# Editing a minibinder against a Crudevirinae peptidase

The target is a peptidase from Crudevirinae.

Target sequence: MDFKIPDEFNLGGSNIKVNVVDRCDNNALGTCLLAEGCINIADTFNKDNKQNNNVKVNTFFHELTHAILDTMGEVELSGNEKFVCCFSSFLTEAINSFKYNNK

Starting binder sequence: SYGPGELDNVDYQNMSADEIIDYYEKIAADKKSDADTIFLAVDFAFKFLANIKDYSDEEIISFNAQIARAAVLAGDDADKLKKILAEILKLIKQ

Backbone model:
């Protein structure tokens, strides 16, 4: 199944917008700005390369992981980039490999 | 936030492929690089590989899963993580 990055979704009673932007601040591949109600995903990797769609999908799940942890009040875990990278990478693999039986 | 700039405020947006490879090779050679730093370098180097090579979606998903599993198995073993990074850099250079 090919996951499609949403334009918006609900989390913790708030609506969060997802923007695909040319560049994020500080060369980030994505940012999570919960106070502004948005996630931003960079459309470029560097000056020579656009972002591969699967890398953008992984980046979306990375920022979603931050958003969930912050909403839970798990600030220390959300600040642990090794944990968030691992969690979001396995989450991306799992979701993109879902199989459905036709009965 | 998430991205290559988190490692040392390096401006990846204005770097060539060769400059990015040299940067990751320096991280792998630096005795002060801890396992968490090398892990992040592995993750970003793979994303660079995925952005510059003509792999299929299925190949990218499979490689990402294999790298994530290898990095988890390496844990805090910086030498194992450096070996994973070296393999990614070898693929980038091909």
């Amino acid at each position: 199944m090919d996951f499609k990055i949403p334009d918006e979704f609900n989390l913790g009673g708030s609506n969060i917008k997802v923007n695909v932007v040319d560049r994020c601040d500080n060369n980030a591949l994505g940012t999570c700005l919960l106070a502004e109600g948005c996630i931003n995903i960079a459309d470029t990797f560097n000056k020579d390369n656009k972002q591969n769609n699967n890398v953008k999908v992984n980046t979306f799940f990375h920022e979603l992981t931050h958003a969930i942890l912050d909403t839970m009040g798990e600030v220390e875990l959300s600040g642990n980039e090794k944990f968030v990278c691992c969690f979001s990478s396995f989450l991306t693999e799992a979701i993109n490999s879902f199989k459905y039986n036709n009965k | 936030s998430y991205g290559p700039g988190e490692l040392d405020n390096v401006d990846y947006q204005n770097m060539s492929a060769d400059e990015i490879i040299d940067y990751y090779e320096k991280i792998a050679a630096d005795k002060k690089s801890d396992a968490d730093t090398i892990f992040l370098a592995v993750d970003f180097a793979f994303k660079f590989l995925a952005n510059i090579k003509d792999y299929s979606d299925e190949e990218i998903i499979s490689f990402n899963a294999q790298i994530a599993r290898a990095a988890v198995l390496a844990g805090d073993d910086a030498d194992k993580l450096k070996k994973i990074l070296a393999e990614i850099l070898k693929l980038i250079k091909q």

Every structure and outcome here reflects a computed view of the interface rather than a laboratory measurement.

## Round 1: p.Asp11Gln and p.Ala50Ser

Binder loop residue Asp11 hydrogen-bonds to target Asn27, while Ala50, in the binder's helix 2, grazes target Asn52 and Val55. My read on this pair is probably no real difference in predicted affinity from the starting design, which remains the reference. Gln11 keeps the hydrogen bond and Ser50 stays peripheral, suggesting that an amide can stand in for the acid.

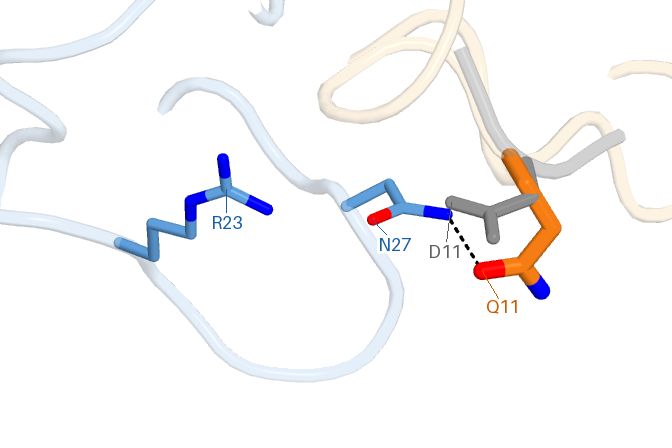
The p.Asp11Gln edit, with the old side chain gray, the new one orange, and target Arg23 and Asn27 blue. The close-ups each come from a single predicted structure, whose polar contacts are dashed; a bond that most other predictions lack is treated as absent in the text.

## Round 2: p.Ile61His and p.Asn64Ser

In binder helix 3, Ile61 lightly contacts target Asn54 and Asn96, and Asn64 brushes target Asn58 and Ser89. In this variant, binding is predicted to be about as strong as in the reference. His61 hydrogen-bonds to target Asn54 and Ser64 to target Ser89, but binder Asp76 loses its salt bridge to target Lys82, possibly offsetting the gains.

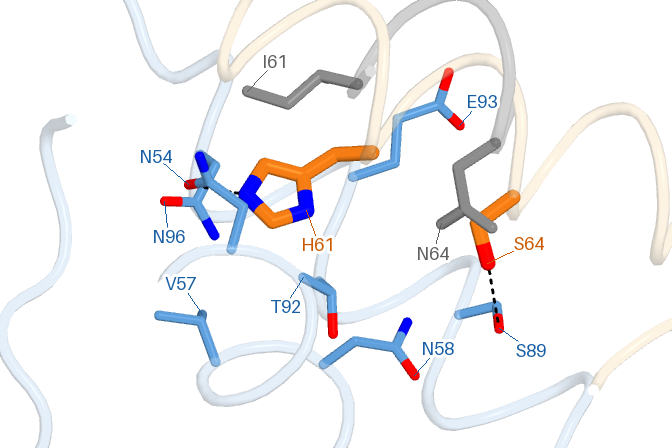
The p.Ile61His and p.Asn64Ser edits with target Asn54, Ser89, Thr92 and Asn96.

## Round 3: p.Ile61Thr

Binder Ile61, at the fringe of target Asn54 and Asn96, now changes alone. The edit likely leaves the modelled binder neither tighter nor looser than the reference. Thr61 only skims target Glu93, so its hydroxyl seems to lack a partner in this pose.

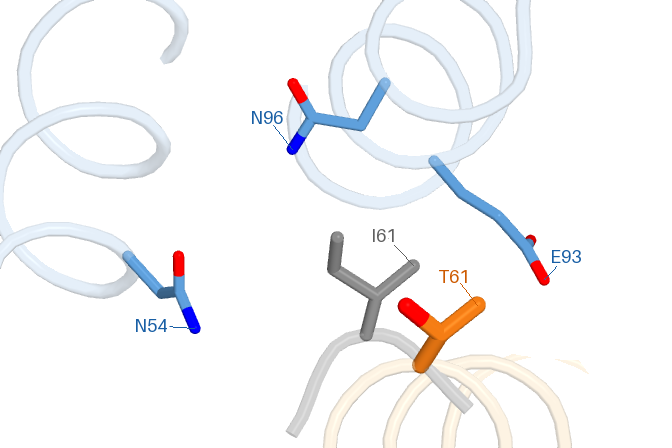
The p.Ile61Thr edit with target Asn54, Glu93 and Asn96.

## Round 4: p.Tyr2Ile

Binder loop residue Tyr2 rests against target Leu29, His62 and Cys85, and its backbone hydrogen-bonds to target Leu29, Gly30 and Glu63. When introduced here, isoleucine has no appreciable effect on predicted binding. Ile2 keeps the backbone bond to target Leu29 and lies against target His62 and Glu81, so a sizeable aliphatic group may suffice.

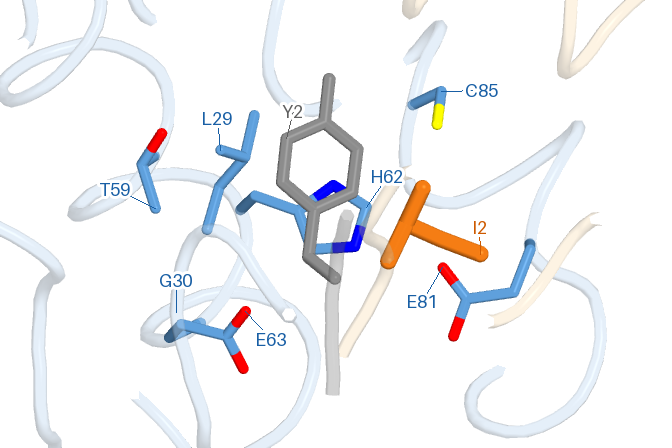
The p.Tyr2Ile edit with target Leu29, Gly30, His62 and Glu81.

## Round 5: p.Asp11Gln and p.Gly75Glu

In the binder's loops, Asp11 hydrogen-bonds to target Asn27, and the Gly75 backbone to target Lys82. The pair appears inconsequential for predicted binding. Both bonds fade to glancing contacts, and Glu75 forms no salt bridge. Neither bond seems essential, perhaps because water readily replaces such partners.

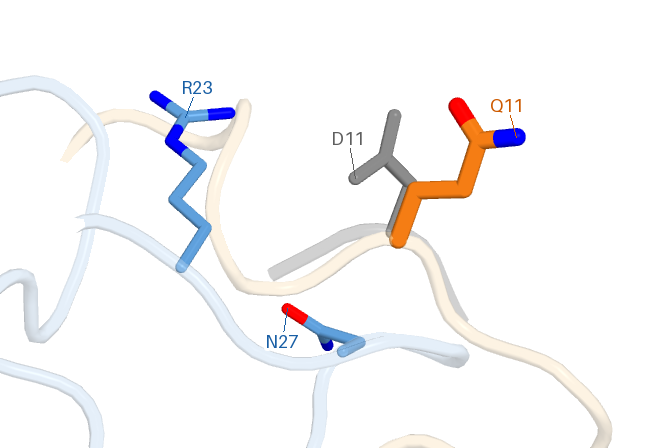
The p.Asp11Gln edit with target Arg23 and Asn27.

## Round 6: p.Glu6Arg and p.Gly75Ala

Binder loop residue Glu6 sits near the like-charged target Glu81, and binder Gly75 makes its backbone bond to target Lys82. My read is probably no real change in computed affinity. Arg6 grazes target Ala28 and Gly30, and Ala75 hardly reaches target Lys82. Any relief of repulsion may be cancelled as binder Tyr2 loses its backbone pairing with target Leu29 and Gly30.

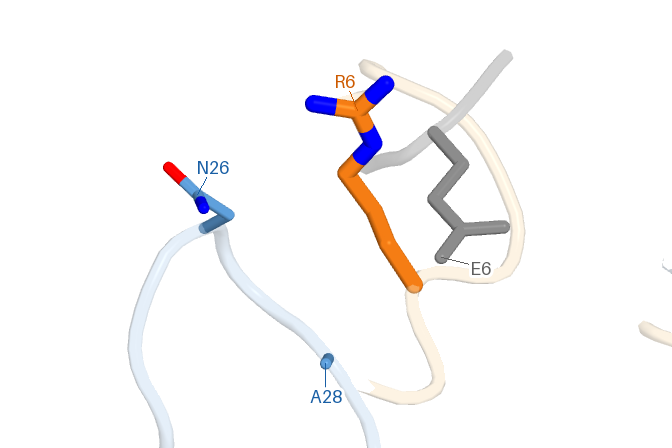
The p.Glu6Arg edit with target Asn26 and Ala28, the old binder overlaid on the new pose.

## Round 7: p.Ser1Leu

Ser1 begins the binder's N-terminal loop and lies against target Thr31. In the leucine variant, predicted binding roughly matches the reference. Leu1 only brushes target Ala28, Gly30, Thr31 and Glu81, apparently finding no pocket for its extra hydrophobic surface.

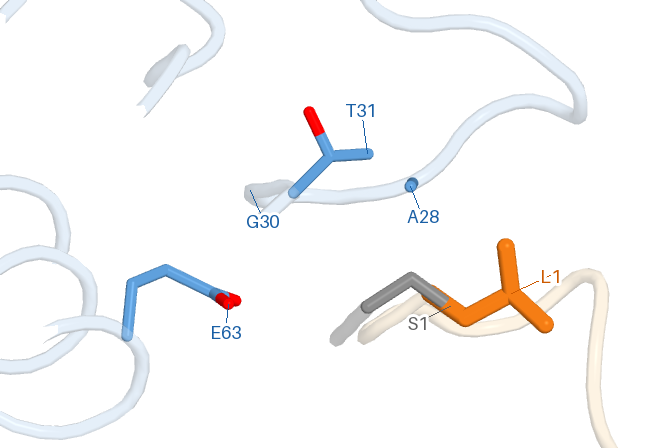
The p.Ser1Leu edit with target Ala28, Gly30, Thr31 and Glu63.

## Round 8: p.Phe39Ile and p.Gly75Ala

Phe39, in binder helix 2, covers target Lys82, Cys85 and Cys86, while the binder's Gly75 backbone bonds to that lysine. The pair likely makes the modelled binder looser than the reference. Ile39 retains only target Lys82, and Ala75 loses the hydrogen bond. Since round 6 tolerates Ala75, the missing ring is the likelier cause, though neither edit is tested alone.

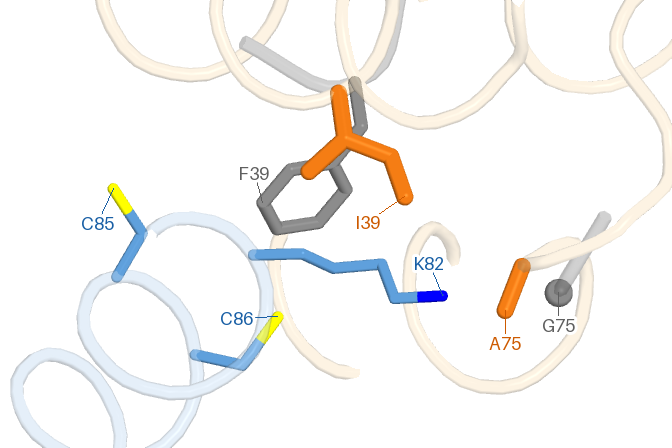
The p.Phe39Ile and p.Gly75Ala edits with target Lys82, Cys85 and Cys86.

## Round 9: p.Phe44Tyr and p.Lys47Asn

In binder helix 2, Phe44 skims target Phe45, and Lys47 leans on target Val55. When introduced together, the edits improve predicted binding, and both carry forward in the new reference. Tyr44 has no consistent target contact, while Asn47 lightly meets target Leu29, Phe45, Gln51, Val55 and Thr59. Elsewhere, binder Ser1 gains a backbone bond to target His62, and binder Tyr12 settles against target Phe45. A short neutral residue may suit this partly hydrophobic patch better than lysine, but the two edits' effects cannot be separated.

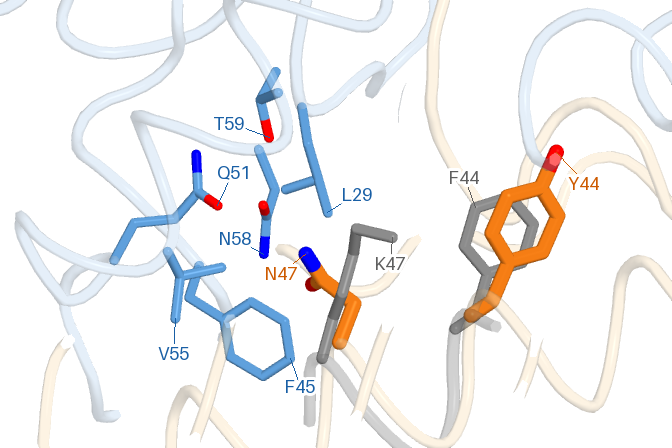
The p.Lys47Asn and p.Phe44Tyr edits with target Leu29, Phe45, Val55 and Asn58.

## Round 10: p.Glu6Lys and p.Ala65Ser

Binder Glu6 lies against target Glu81, and Ala65, in binder helix 3, against target Glu93. The pair appears strongly detrimental to predicted binding. Yet Lys6 forms a salt bridge with target Glu81, and Ser65 hydrogen-bonds to target Glu93. Packing lost at binder Leu40 and Asn51, or the cost of burying a hydroxyl, may outweigh these attractive contacts.

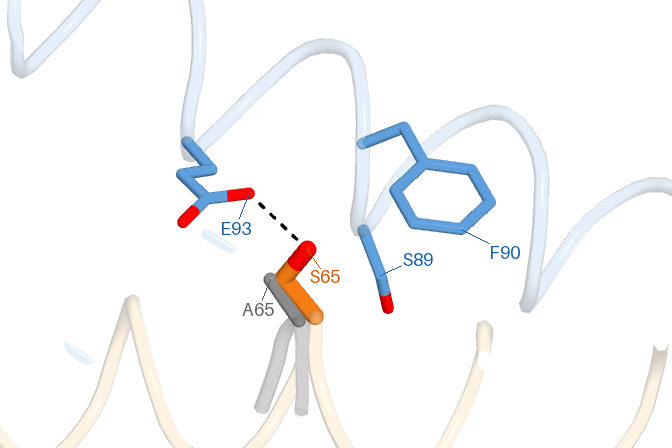
The p.Ala65Ser edit with target Ser89, Phe90 and Glu93.

## Round 11: p.Arg69Glu

Arg69, in binder helix 3, rests on target Phe90. My read on glutamate is probably a loss in predicted affinity. Glu69 still meets the ring, but an acid plausibly suits an aromatic surface near target Glu93 less well than a cation does. Binder Asp36 also loses its salt bridge to target Lys82.

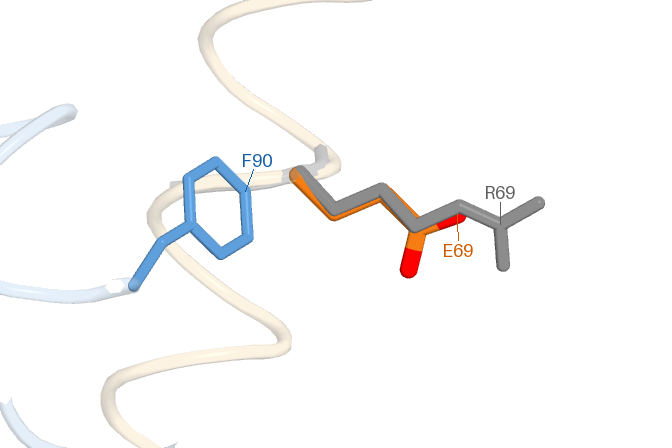
The p.Arg69Glu edit with target Phe90.

## Round 12: p.Tyr2Phe and p.Phe48Val

Binder Tyr2 now nestles against target Leu29, Thr59 and His62 with its backbone bonds intact, and Phe48, in binder helix 2, contacts target Phe45. In this variant, predicted binding is far weaker than in the reference. Val48 keeps its partner, but Phe2 trades all those contacts for target Leu33. Displacement of the N-terminal loop may explain the loss, although either edit could contribute.

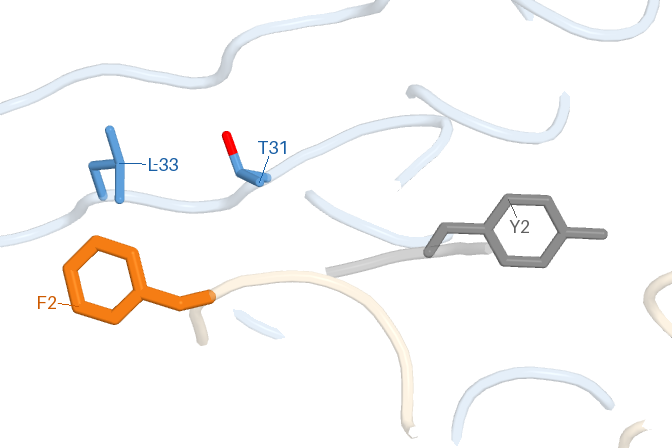
The p.Tyr2Phe edit with target Thr31 and Leu33, the old binder overlaid on the new pose.

## Round 13: p.Leu40Val

Leu40, in binder helix 2, presses against target Glu81. The edit likely makes the modelled binder looser than the reference. Val40 keeps that contact while hydrogen bonds from the binder's N-terminal loop rearrange. The contacts give no clear cause, though valine's poorer helix propensity is a candidate.

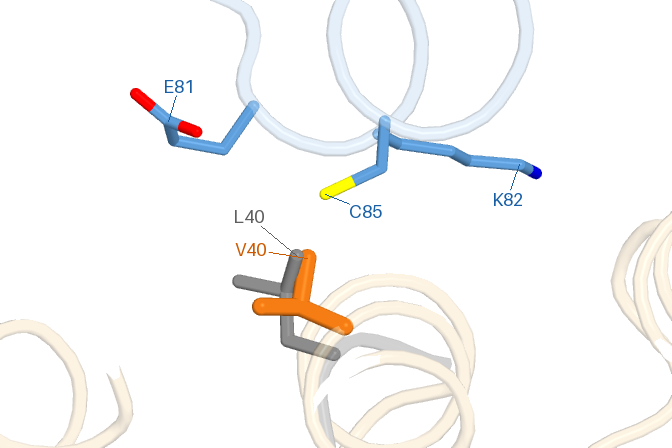
The p.Leu40Val edit with target Glu81, Lys82 and Cys85.

## Round 14: p.Ser1Lys

Binder Ser1 touches target Thr31 and now bonds through its backbone to target His62 and His66. When introduced here, lysine severely impairs predicted binding. Lys1 lies against target Ala28 instead, with both bonds gone. Leucine is tolerated in the earlier reference, so charge or the changed setting may matter more than size alone.

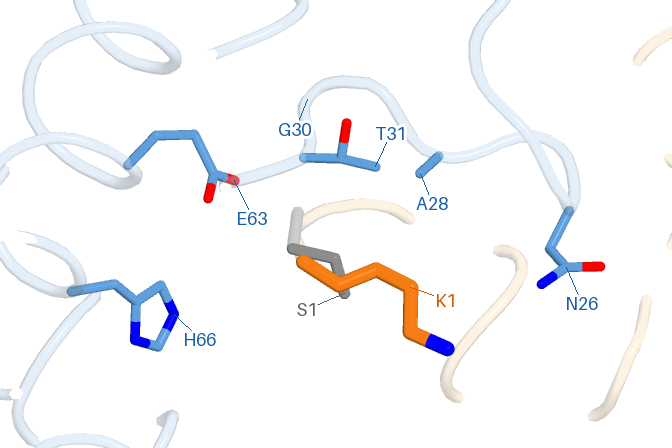
The p.Ser1Lys edit with target Ala28, Thr31, Glu63 and His66.

## Round 15: p.Val10Leu

Binder loop residue Val10 makes only faint contact with target Asn27. Leucine appears detrimental to predicted binding. Leu10 gains a backbone bond to that asparagine, but binder Asp43 loses its packing with target Cys85, as does binder Asn51 with target Gln51 and Val55. The local gain may come at the expense of helix 2's fit.

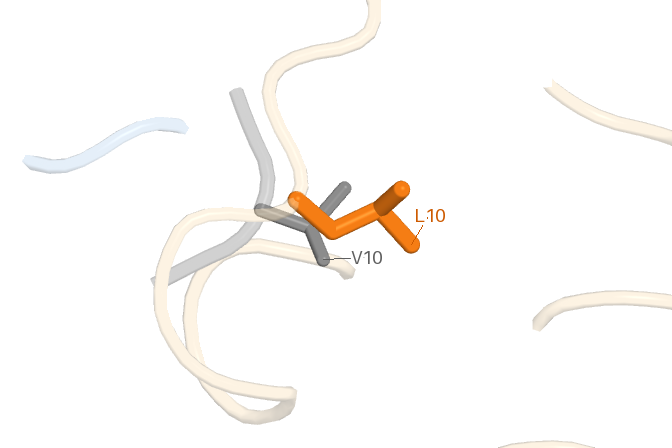
The p.Val10Leu edit, with no target residue near enough to show.

## Round 16: p.Tyr2Ala and p.Arg69Thr

Binder Tyr2 sits against target Leu29, Thr59 and His62, and binder Arg69 against target Phe90. My read is probably a large loss in predicted affinity. Ala2 preserves the backbone bonds but packs only with target His62, while Thr69 scarcely reaches target Phe90. The damage cannot be apportioned, but backbone bonds seem unable to make up for the lost side-chain packing.

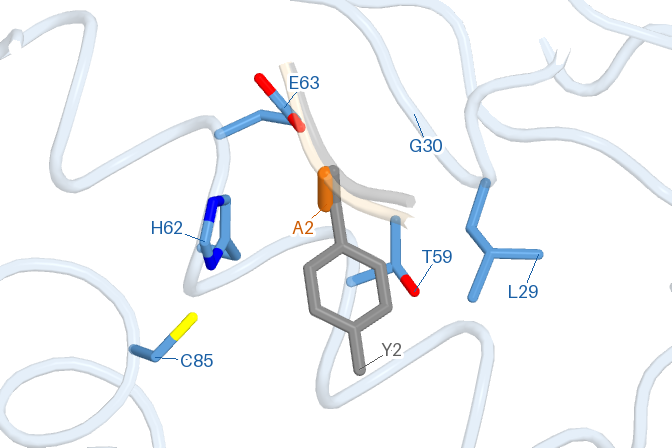
The p.Tyr2Ala edit with target Leu29, Thr59, His62 and Glu63.

## Round 17: p.Arg69Trp

Binder Arg69 offers target Phe90 a long, flexible cation. In the tryptophan variant, computed binding is weaker than in the reference. Trp69 still lies on the ring and no other contacts change, leaving the loss unexplained by contacts. Together with the glutamate and threonine variants, this hints that positive charge matters here.

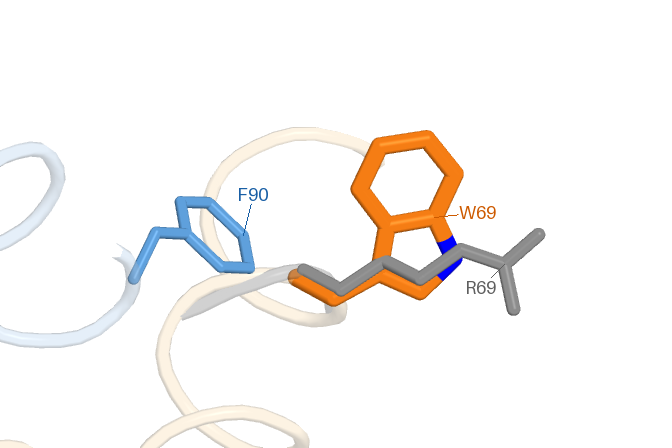
The p.Arg69Trp edit with target Phe90.

## Round 18: p.Ile61Thr

In the current reference, binder Ile61 lies against target Thr92, Glu93 and Asn96. The edit likely makes the modelled binder tighter, and this variant becomes the reference. Thr61 hydrogen-bonds to target Asn54 and Asn96 while staying against target Thr92 and Glu93. The same edit is neutral in round 3, so the round 9 edits may seat helix 3 where a hydroxyl can reach both amides.

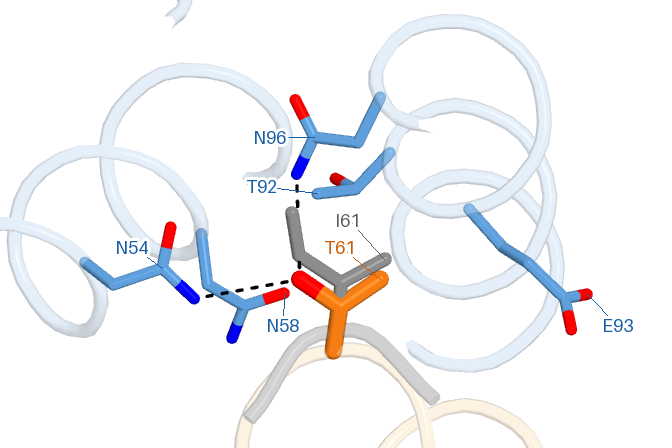
The p.Ile61Thr edit with target Asn54, Thr92, Glu93 and Asn96.

## Round 19: p.Ala41Lys

Ala41, in binder helix 2, has no lasting contact with the target. When introduced here, lysine has essentially no effect on predicted binding, and the reference stands. Lys41 finds no partner either, which probably explains the tolerance, although binder Pro4 and Tyr44 lose contacts with target Asn27.

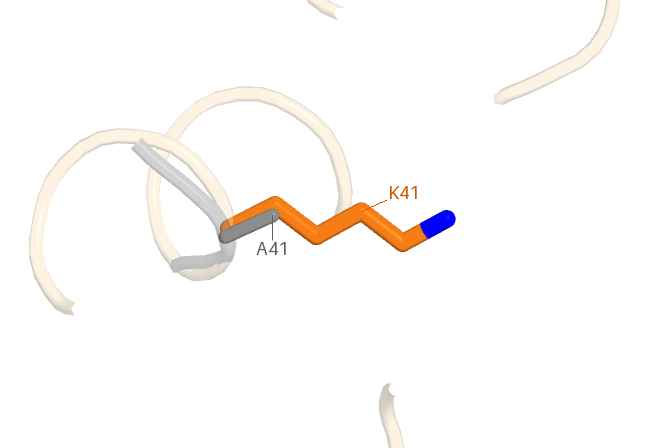
The p.Ala41Lys edit, with no target residue near enough to show.

## The design with p.Phe44Tyr, p.Lys47Asn and p.Ile61Thr

The best design comes from round 18, and its predicted binding is far better than the starting binder's. In its confidently modelled interface, binder Tyr44 hydrogen-bonds to target Asn27 and rests on target Leu29, while binder Asn47 hydrogen-bonds to target Asn58.

Final binder sequence: SYGPGELDNVDYQNMSADEIIDYYEKIAADKKSDADTIFLAVDYAFNFLANIKDYSDEEITSFNAQIARAAVLAGDDADKLKKILAEILKLIKQ

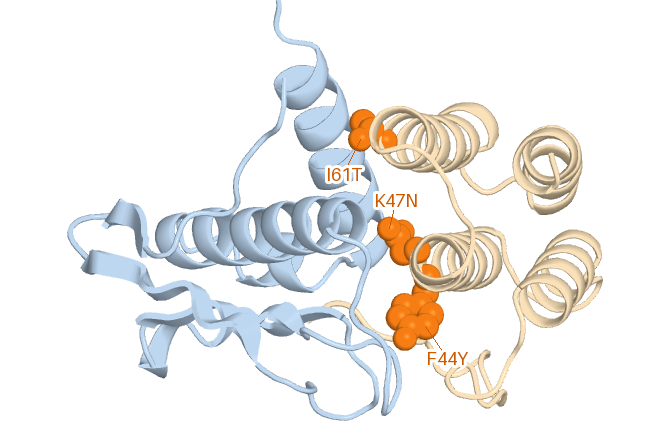
The final complex, with the target pale blue, the binder pale orange, and side chains changed from the start as orange spheres.

## What this target wants from a binder

The predictions favor an N-terminal loop whose backbone bonds to target Leu29, Gly30, His62 and Glu63. Binder Ser1 and a bulky residue at position 2 suit this site, with tyrosine retained and isoleucine tolerated in the starting design.

On binder helix 2, they favor Leu40 against target Glu81, probably an aromatic ring at 39 over target Lys82, Cys85 and Cys86, and the neutral, polar pair Tyr44 and Asn47. With that pair present, binder helix 3 does best with the small hydroxyl-bearing Thr61 between target Asn54 and Asn96, and the cationic Arg69 on target Phe90.

In the binder, the predictions disfavor lysine at 1, leucine at 10, valine at 40, and glutamate or tryptophan at 69. They also disfavor Ile39 with Ala75, Lys6 with Ser65, Phe2 with Val48, and Ala2 with Thr69, each judged only as a pair. Overall, they favor polar contacts that preserve the existing packing, since a new hydrogen bond or salt bridge often brings no predicted gain when other contacts give way.